Researcher: Which surface of the target does the binder cover? The target is a head-tail adaptor protein from Bacillota, possibly a single domain of it, and the binder is a helical minibinder of 93 residues.

Target: MKKRSLKKFHIKTYSAVKDDEGNIIEAYSDEANEDVALIWPASSKLQVELYGMRVNGILNMHYYGSLAIKEHDMINYEGISYKVISIQKFKRFKAIGIEKI

Starting binder: SRDIDEAYALLTTGDDSPENLARIIVLGFRISVDPKVTDKQLKDVAQHFSPPIWDMFMILNTLLSEEDGPEKMSFEELLKFGEEAVAIWNASQ

Co-folded model of the target and the binder:
């Protein structure tokens, strides 16, 4: 029975606020938090049906930790930056879609 | 737990029959909602799911998300959804 390894990633949190002039200021946190997850490419025909041609830039991420991961957060994985584009919350874990930036 | 032990037994056989796969993903669902399963146990079980089993598990969870109270269903009730999830995955290949 083959066991898949948990993969390291870093996350920076996204924020978007208006300044006094009405401009949207988007920023990522200065600090990155490290954790682990199962991470693999989106490749099934059902995922192709969901994402279309974008599926080629999407990874599945199954996260069991306690970090507050939300849409638009930045994930750094194996030297590449991804944006969190979907989160499905289950009782004890999250299924997260991340798209290459 | 009994579900965890059974899931490992099925995974260890290497039997990829639709019936065996349906049982594995149903056990995965029951494990994922069982408050007595520790986070470490859940992560360890998840690490033994291959990517195809994860795909079928996610289809199962999508099917069950439309049901009222799936955590209270019997194993046999869940198995019908598990068999459907496996069939959907096979048809998509």

Modeller: The site takes in the target's basic N-terminal stretch, a patch of strands and loops rich in aromatic side chains, and the edge of a helix. Every structure and effect on binding here is a computed guess, presumably reasonable but not measured.

Researcher: The first trial is Q47S+F57L+S92A, in binder helices 3, 4 and 5. What do the original residues touch?

Modeller: The starting binder has no reliable placement on the target, so none of its residues can be assigned contacts. The variant scores below it and is not placed reliably either.

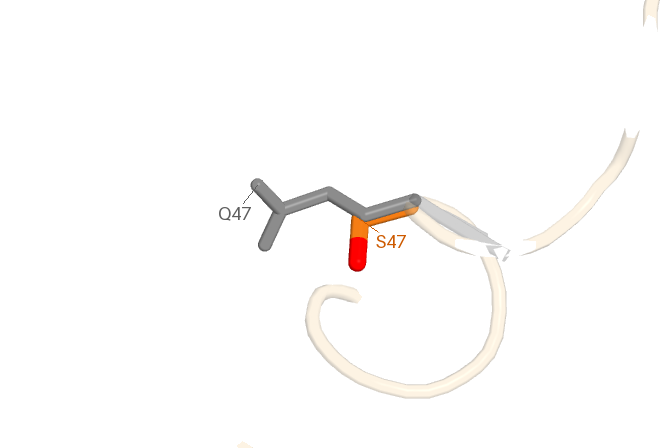
Q47S, with the old binder laid onto the new pose and no target residue near enough to draw; close-ups show the old side chain in gray, the new in orange and target residues in blue. Only one of the repeated predictions is pictured each time, with dashes for its possible hydrogen bonds; the text counts only contacts that most of the models share.

Researcher: What about D34Y, which puts an aromatic ring in place of an acid in a binder loop?

Modeller: Predicted binding is weaker. The placement stays uncertain, so no contact explains why.

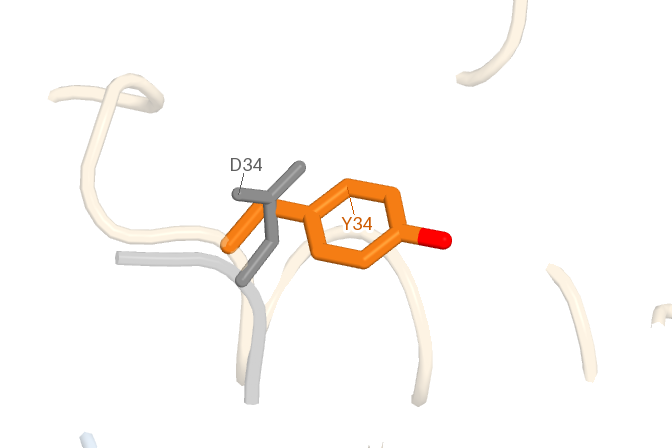
D34Y, with no target residue close enough to show.

Researcher: And I88R, from hydrophobic to positively charged in helix 5?

Modeller: It is expected to reduce affinity, and the binder still has no settled position.

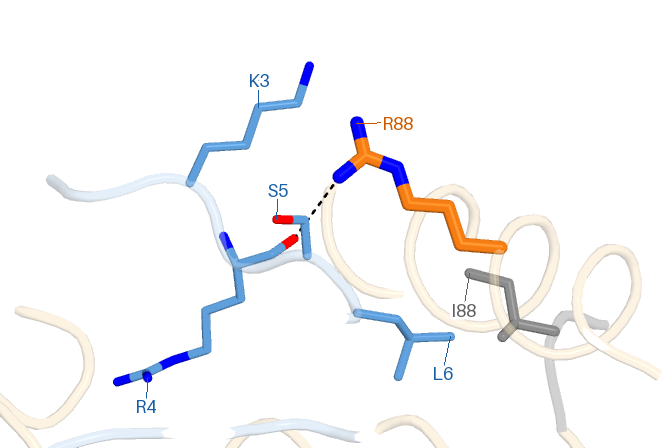
I88R beside target K3, R4, S5 and L6, with the old binder laid onto the new pose.

Researcher: F49W enlarges an aromatic side chain in the loop after helix 3. How does it fare?

Modeller: The predicted effect is negative, again without a trustworthy interface to interpret.

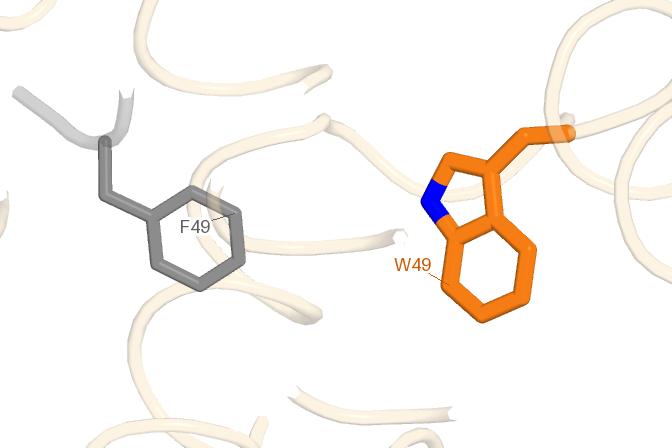
F49W, with the old binder overlaid on the new pose and no target residue in range.

Researcher: Next is Y8R+K43G, in helices 1 and 3.

Modeller: The pair is predicted to bind worse. Glycine tends to destabilize helices, but the docking is uncertain and neither substitution can be singled out.

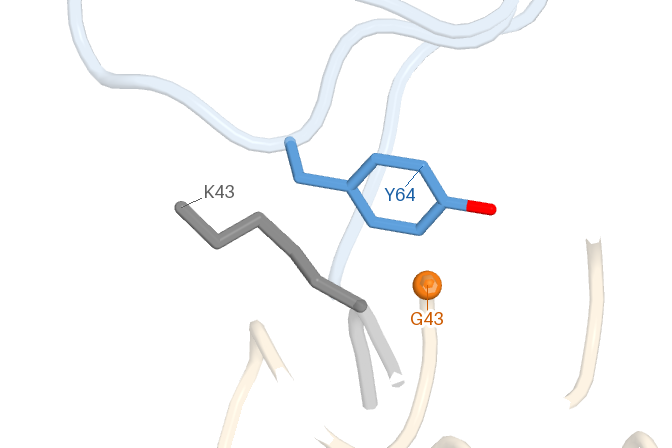
K43G, shown with target Y64.

Researcher: What does S32W do, adding bulk to helix 2?

Modeller: It scores below the start and leaves the binding mode unresolved.

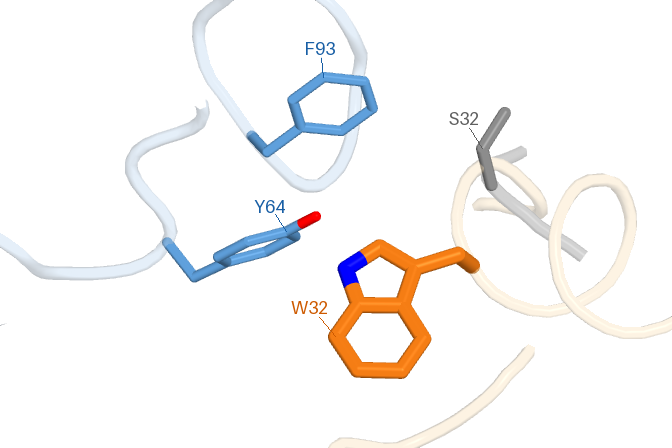
S32W, shown with target Y64 and F93.

Researcher: And Q47N+D55P, in helices 3 and 4?

Modeller: Predicted binding is weaker, so the start remains the running best. Proline may disturb helix 4, though there is no dependable complex to support that inference.

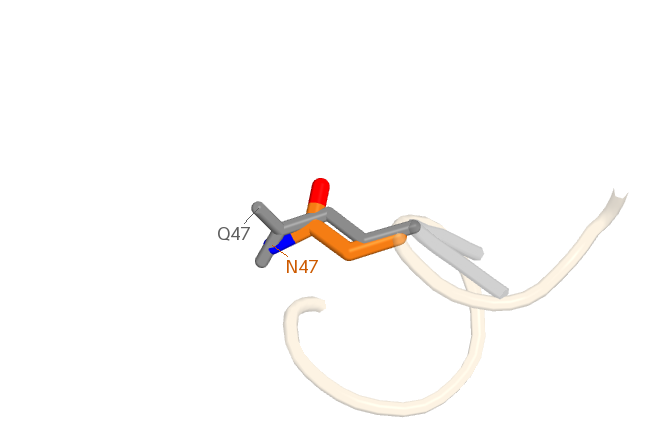
Q47N, with the old binder laid onto the new pose and no target residue nearby.

Researcher: K43I+M58T removes a charge from helix 3 and shortens a side chain in helix 4. What follows?

Modeller: Predicted binding is far stronger, and the pair is carried forward as the running best. The binder now takes a definite position, with I43 resting against target L6 and Y64, and T58 just grazing target H62 and Q88. Isoleucine plausibly suits that hydrophobic patch better than lysine, while a small polar threonine may fit beside the strands. The credit belongs to the pair, since neither is tried alone.

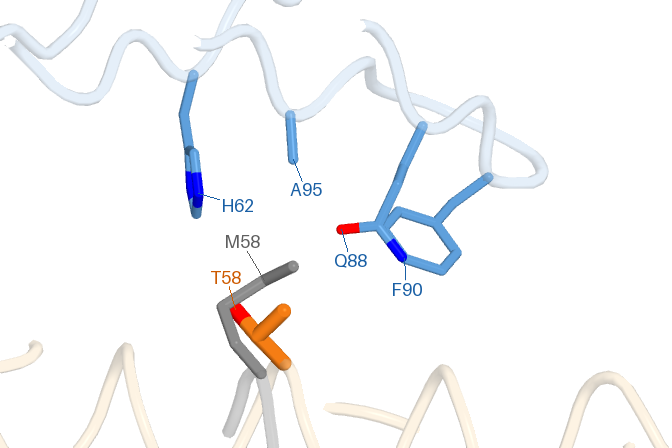
M58T among target H62, Q88, F90 and A95.

Researcher: On that background comes D39Q+F49W+D55L. What are those positions doing beforehand?

Modeller: Binder D39, in helix 3, forms a salt bridge with target R92. F49 only brushes target R4, as D55 does target S44. The variant is predicted to bind far better, and all three substitutions join the running best.

Q39 hydrogen bonds to target R92 and to the backbone of both Y64 and R92. The backbone of W49 hydrogen bonds to target R4, and L55 lies against target W40. Elsewhere, binder Q47 shifts its packing from target R4 to L6, T58 gains a hydrogen bond to target H62, and N61 meets target F93, while W54 leaves H62. The whole interface seems to settle differently. F49W alone scores below the start, so either its effect depends on context or its companions outweigh it.

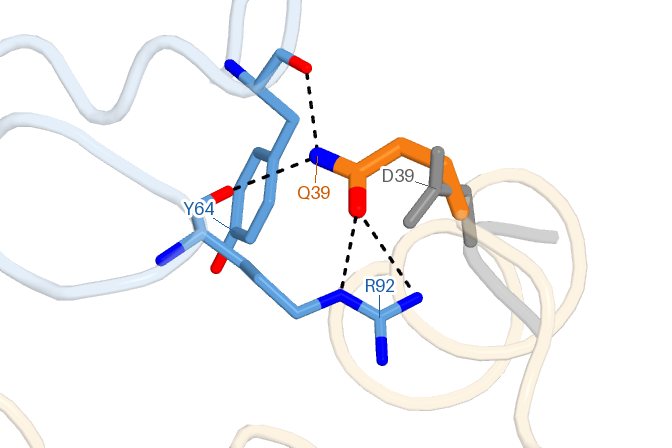
D39Q with target Y64 and R92.

Researcher: T58L+T62Y replaces two threonines in helix 4 with larger residues. What is the result?

Modeller: Binder T58 hydrogen bonds to target H62, and binder T62 to target Q88. Replacing them is expected to reduce affinity. L58 packs against target F90, F93 and A95, but Y62 finds no steady partner. Binder W54 trades target R4 and L38 for H62, and L55 loses target W40. The added hydrophobic contact apparently does not repay the lost hydrogen bonds and disturbed packing.

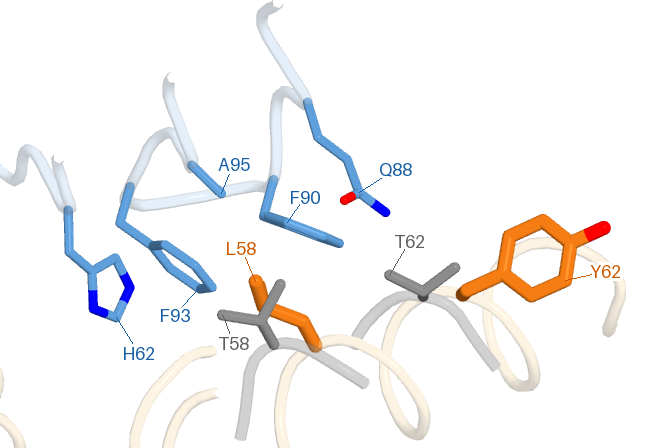
T58L+T62Y with target H62, Q88, F90, F93 and A95.

Researcher: What about N61L, in the same helix?

Modeller: N61 sits against target F90 and F93. With leucine there, predicted binding is far weaker. L61 touches the same rings, so the contacts do not explain the drop. Aromatic neighbours are no guarantee that a more hydrophobic residue will help.

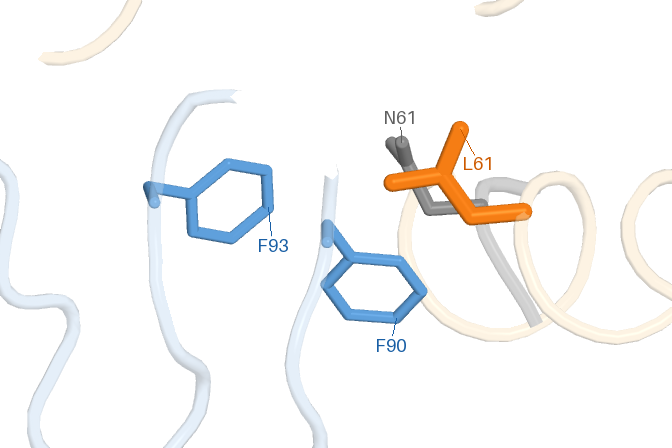
N61L beside target F90 and F93.

Researcher: And W54L, also in helix 4?

Modeller: W54 lies against target R4, L38 and W40. The substitution is expected to enhance affinity and becomes part of the running best. L54 keeps W40 and picks up target H62, giving up R4 and L38. The smaller side chain may let the helix sit more comfortably on the strands.

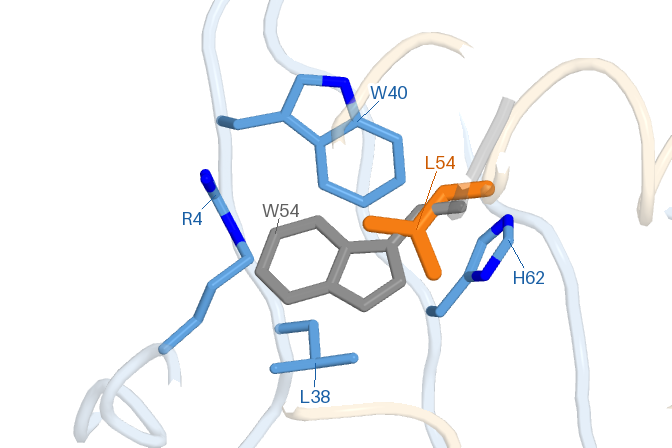
W54L with target R4, L38, W40 and H62.

Researcher: How does Q47E+T62Q compare?

Modeller: Binder Q47 packs against target K3 and L6, and both its backbone and side chain hydrogen bond to the backbone of target R4. T62 hydrogen bonds to target Q88. The pair scores below the running best.

E47 keeps the backbone pairing, packs against K3 and R4, hydrogen bonds to the L6 backbone and forms a salt bridge with K3, while binder D44 loses its own bridge to K3. Q62 retains the Q88 bond and packs against target Q88 and F90, and binder T12 reaches target M1. The new salt bridge may merely displace the old one, though this trial cannot apportion the loss.

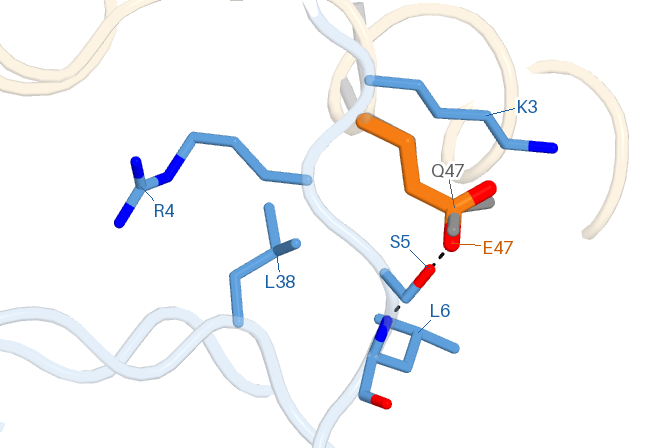
Q47E with target K3, R4, S5, L6 and L38.

Researcher: Q39D+Q47E+L55D combines that glutamate with two of the starting aspartates. What happens?

Modeller: Beforehand, Q39 bonds to target Y64 and R92, Q47 holds target K3, R4 and L6, and L55 rests on target W40. Predicted binding is about the same, and the running best stands. D39 forms a salt bridge with R92, D55 hydrogen bonds to W40, and E47 again takes K3 from binder D44. Binder A46 and W89 lose target Y64 and S44, respectively.

The new polar contacts may compensate for those lost. The result also hints that W49 contributes to the large gain from D39Q+F49W+D55L, but the background has changed and nothing isolates that contribution.

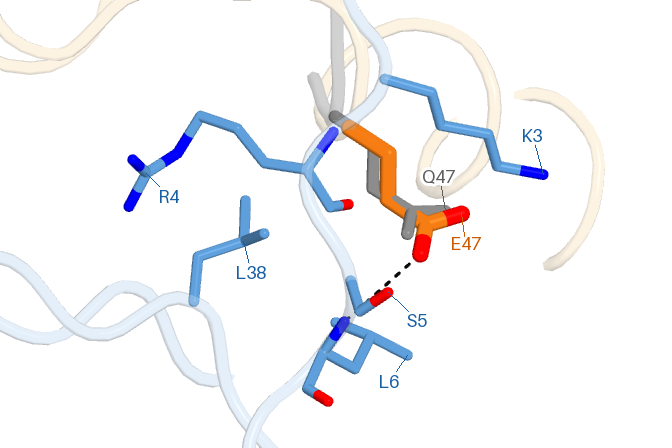
Q47E in the triple variant, with target K3, R4, S5, L6 and L38.

Researcher: What of I31W+Q47W, in helices 2 and 3?

Modeller: I31 makes only glancing contact with target R92, while Q47 lies along the target's N-terminal stretch. The predicted effect is strongly negative, and the binder no longer has a reliable placement. Tryptophan may be too bulky for the backbone pairing at position 47, but either substitution could be responsible.

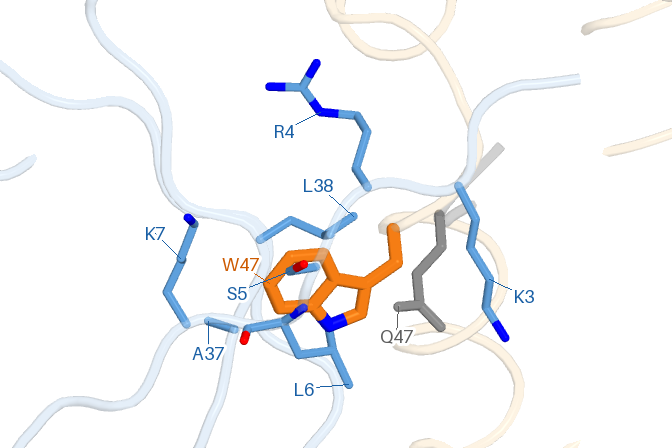
Q47W laid onto the earlier design's pose, with target K3 through K7, A37 and L38.

Researcher: And L55N+W89Y, in helices 4 and 5?

Modeller: L55 contacts target W40, and W89 target S44. Expected affinity is essentially unchanged, so the pair is not kept. N55 both packs against W40 and hydrogen bonds to it, whereas Y89 has no lasting contact. Tryptophan offers a flat ring and an NH group, which may be why W40 accepts both nonpolar and polar partners.

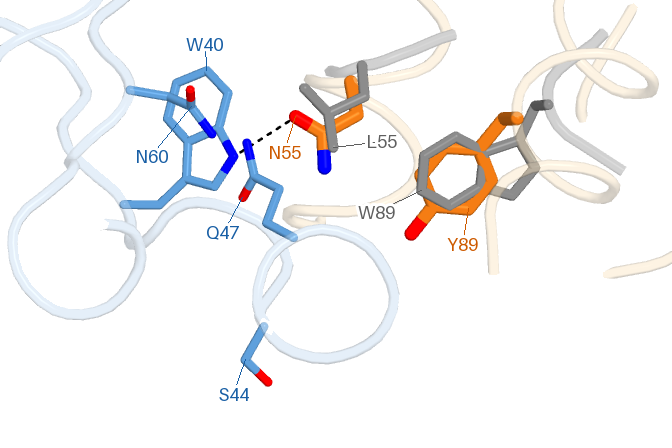
L55N+W89Y with target W40, S44, Q47 and N60.

Researcher: What does Q47E do by itself?

Modeller: The glutamine, as before, touches target K3 and L6 and bonds to the R4 backbone. The variant is predicted to bind worse. E47 preserves the packing and backbone pairing, but its side chain bonds to the backbone of L6 instead of R4, and it bridges to K3 as binder D44 lets go. Glutamate lacks glutamine's amide hydrogen bond donor and may compete with D44 for the lysine. That cost is not apparent in Q39D+Q47E+L55D, where the other substitutions may offset it.

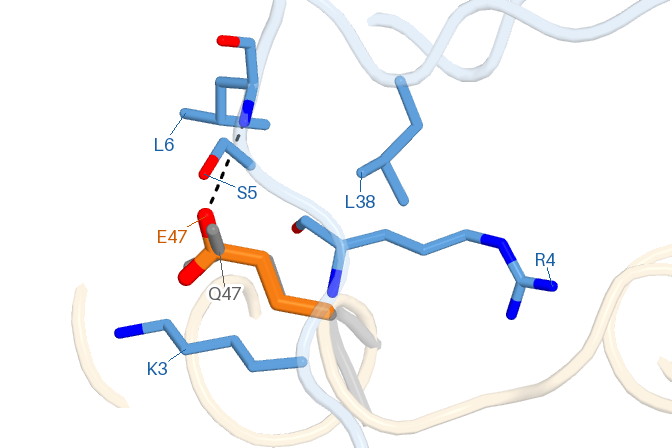
Q47E alone, with target K3, R4, S5, L6 and L38.

Researcher: How about S92K, in helix 5?

Modeller: Binder S92 touches target L46. Lysine scores about level with the running best and is not adopted. It keeps that contact and adds a salt bridge to target E49, which may be too exposed to water to contribute much.

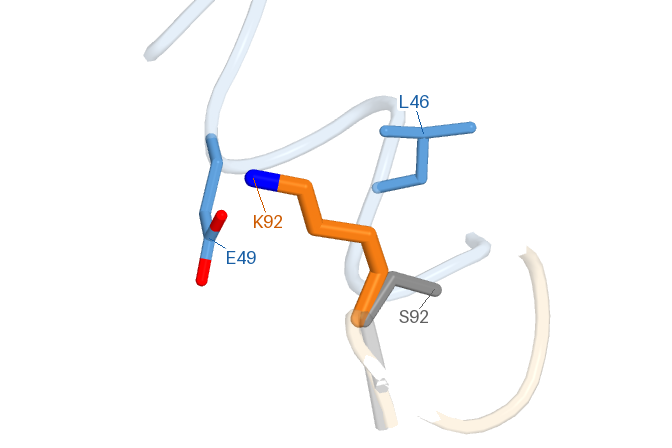
S92K with target L46 and E49.

Researcher: And Q47E+H48F, at neighbouring positions in helix 3?

Modeller: Q47 has its contacts with target K3, R4 and L6, and H48 leans on target M1 and K3. Predicted binding is weaker. F48 keeps the histidine's partners and adds target K2, but E47 retains only K3 packing and the backbone pairing with R4. Binder D44 loses its bridge to K3, and A46 loses target Y64. The glutamate could account for the decline, so the effect of phenylalanine itself is unclear.

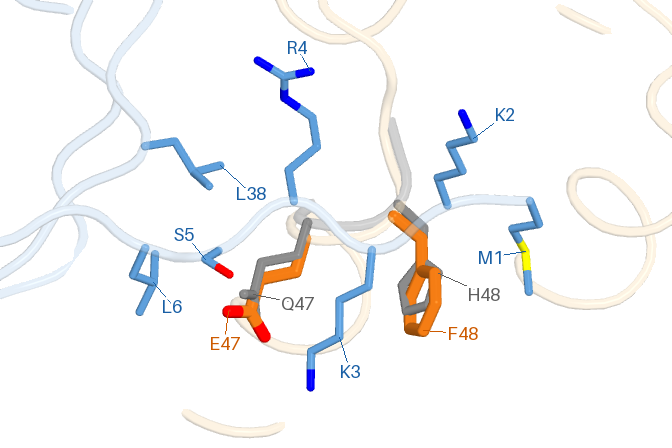
Q47E+H48F with target M1 through L6 and L38.

Researcher: Which design ranks highest overall?

Modeller: The one carrying D39Q+K43I+F49W+W54L+D55L+M58T. It has a confidently modelled interface and is predicted to bind far better than the start.

Final binder: SRDIDEAYALLTTGDDSPENLARIIVLGFRISVDPKVTQKQLIDVAQHWSPPILLMFTILNTLLSEEDGPEKMSFEELLKFGEEAVAIWNASQ

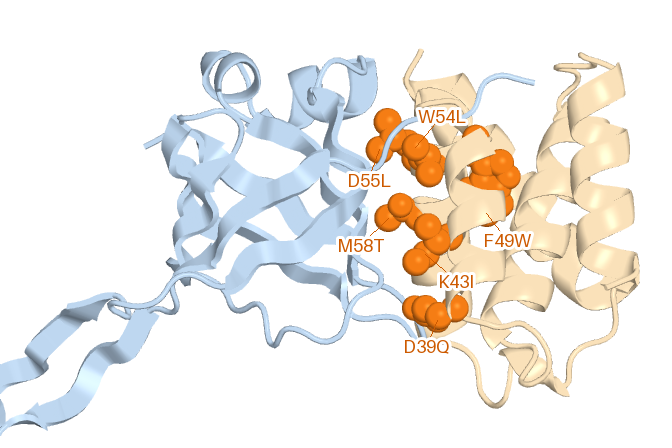
The whole final complex, with the target in pale blue, the binder in pale orange and side chains that differ from the start as orange spheres.

Researcher: What does this target want from a binder?

Modeller: The predictions favor an interface carried mainly by binder helices 3 and 4. On helix 3, they favor a hydrophobic I43 against target L6 and Y64, and a neutral Q47 bonded to the backbone of target R4, leaving target K3 to binder D44. On helix 4, they favor leucine over tryptophan at 54, against target W40 and H62, and asparagine at 61, beside target F90 and F93. Small hydrogen bonding residues at 58 and 62 appear to suit target H62 and Q88. The evidence for 43, 58 and 62 comes from combined substitutions, as does the case for W49.

Binder positions 39 and 55 seem more tolerant, with glutamine or aspartate facing target R92, and leucine, asparagine or aspartate facing target W40. Positions 89 and 92 also show some latitude. The predictions argue against leucine at 61, glutamate alone at 47, bulky replacements at 58 and 62 together, and paired tryptophans at 31 and 47.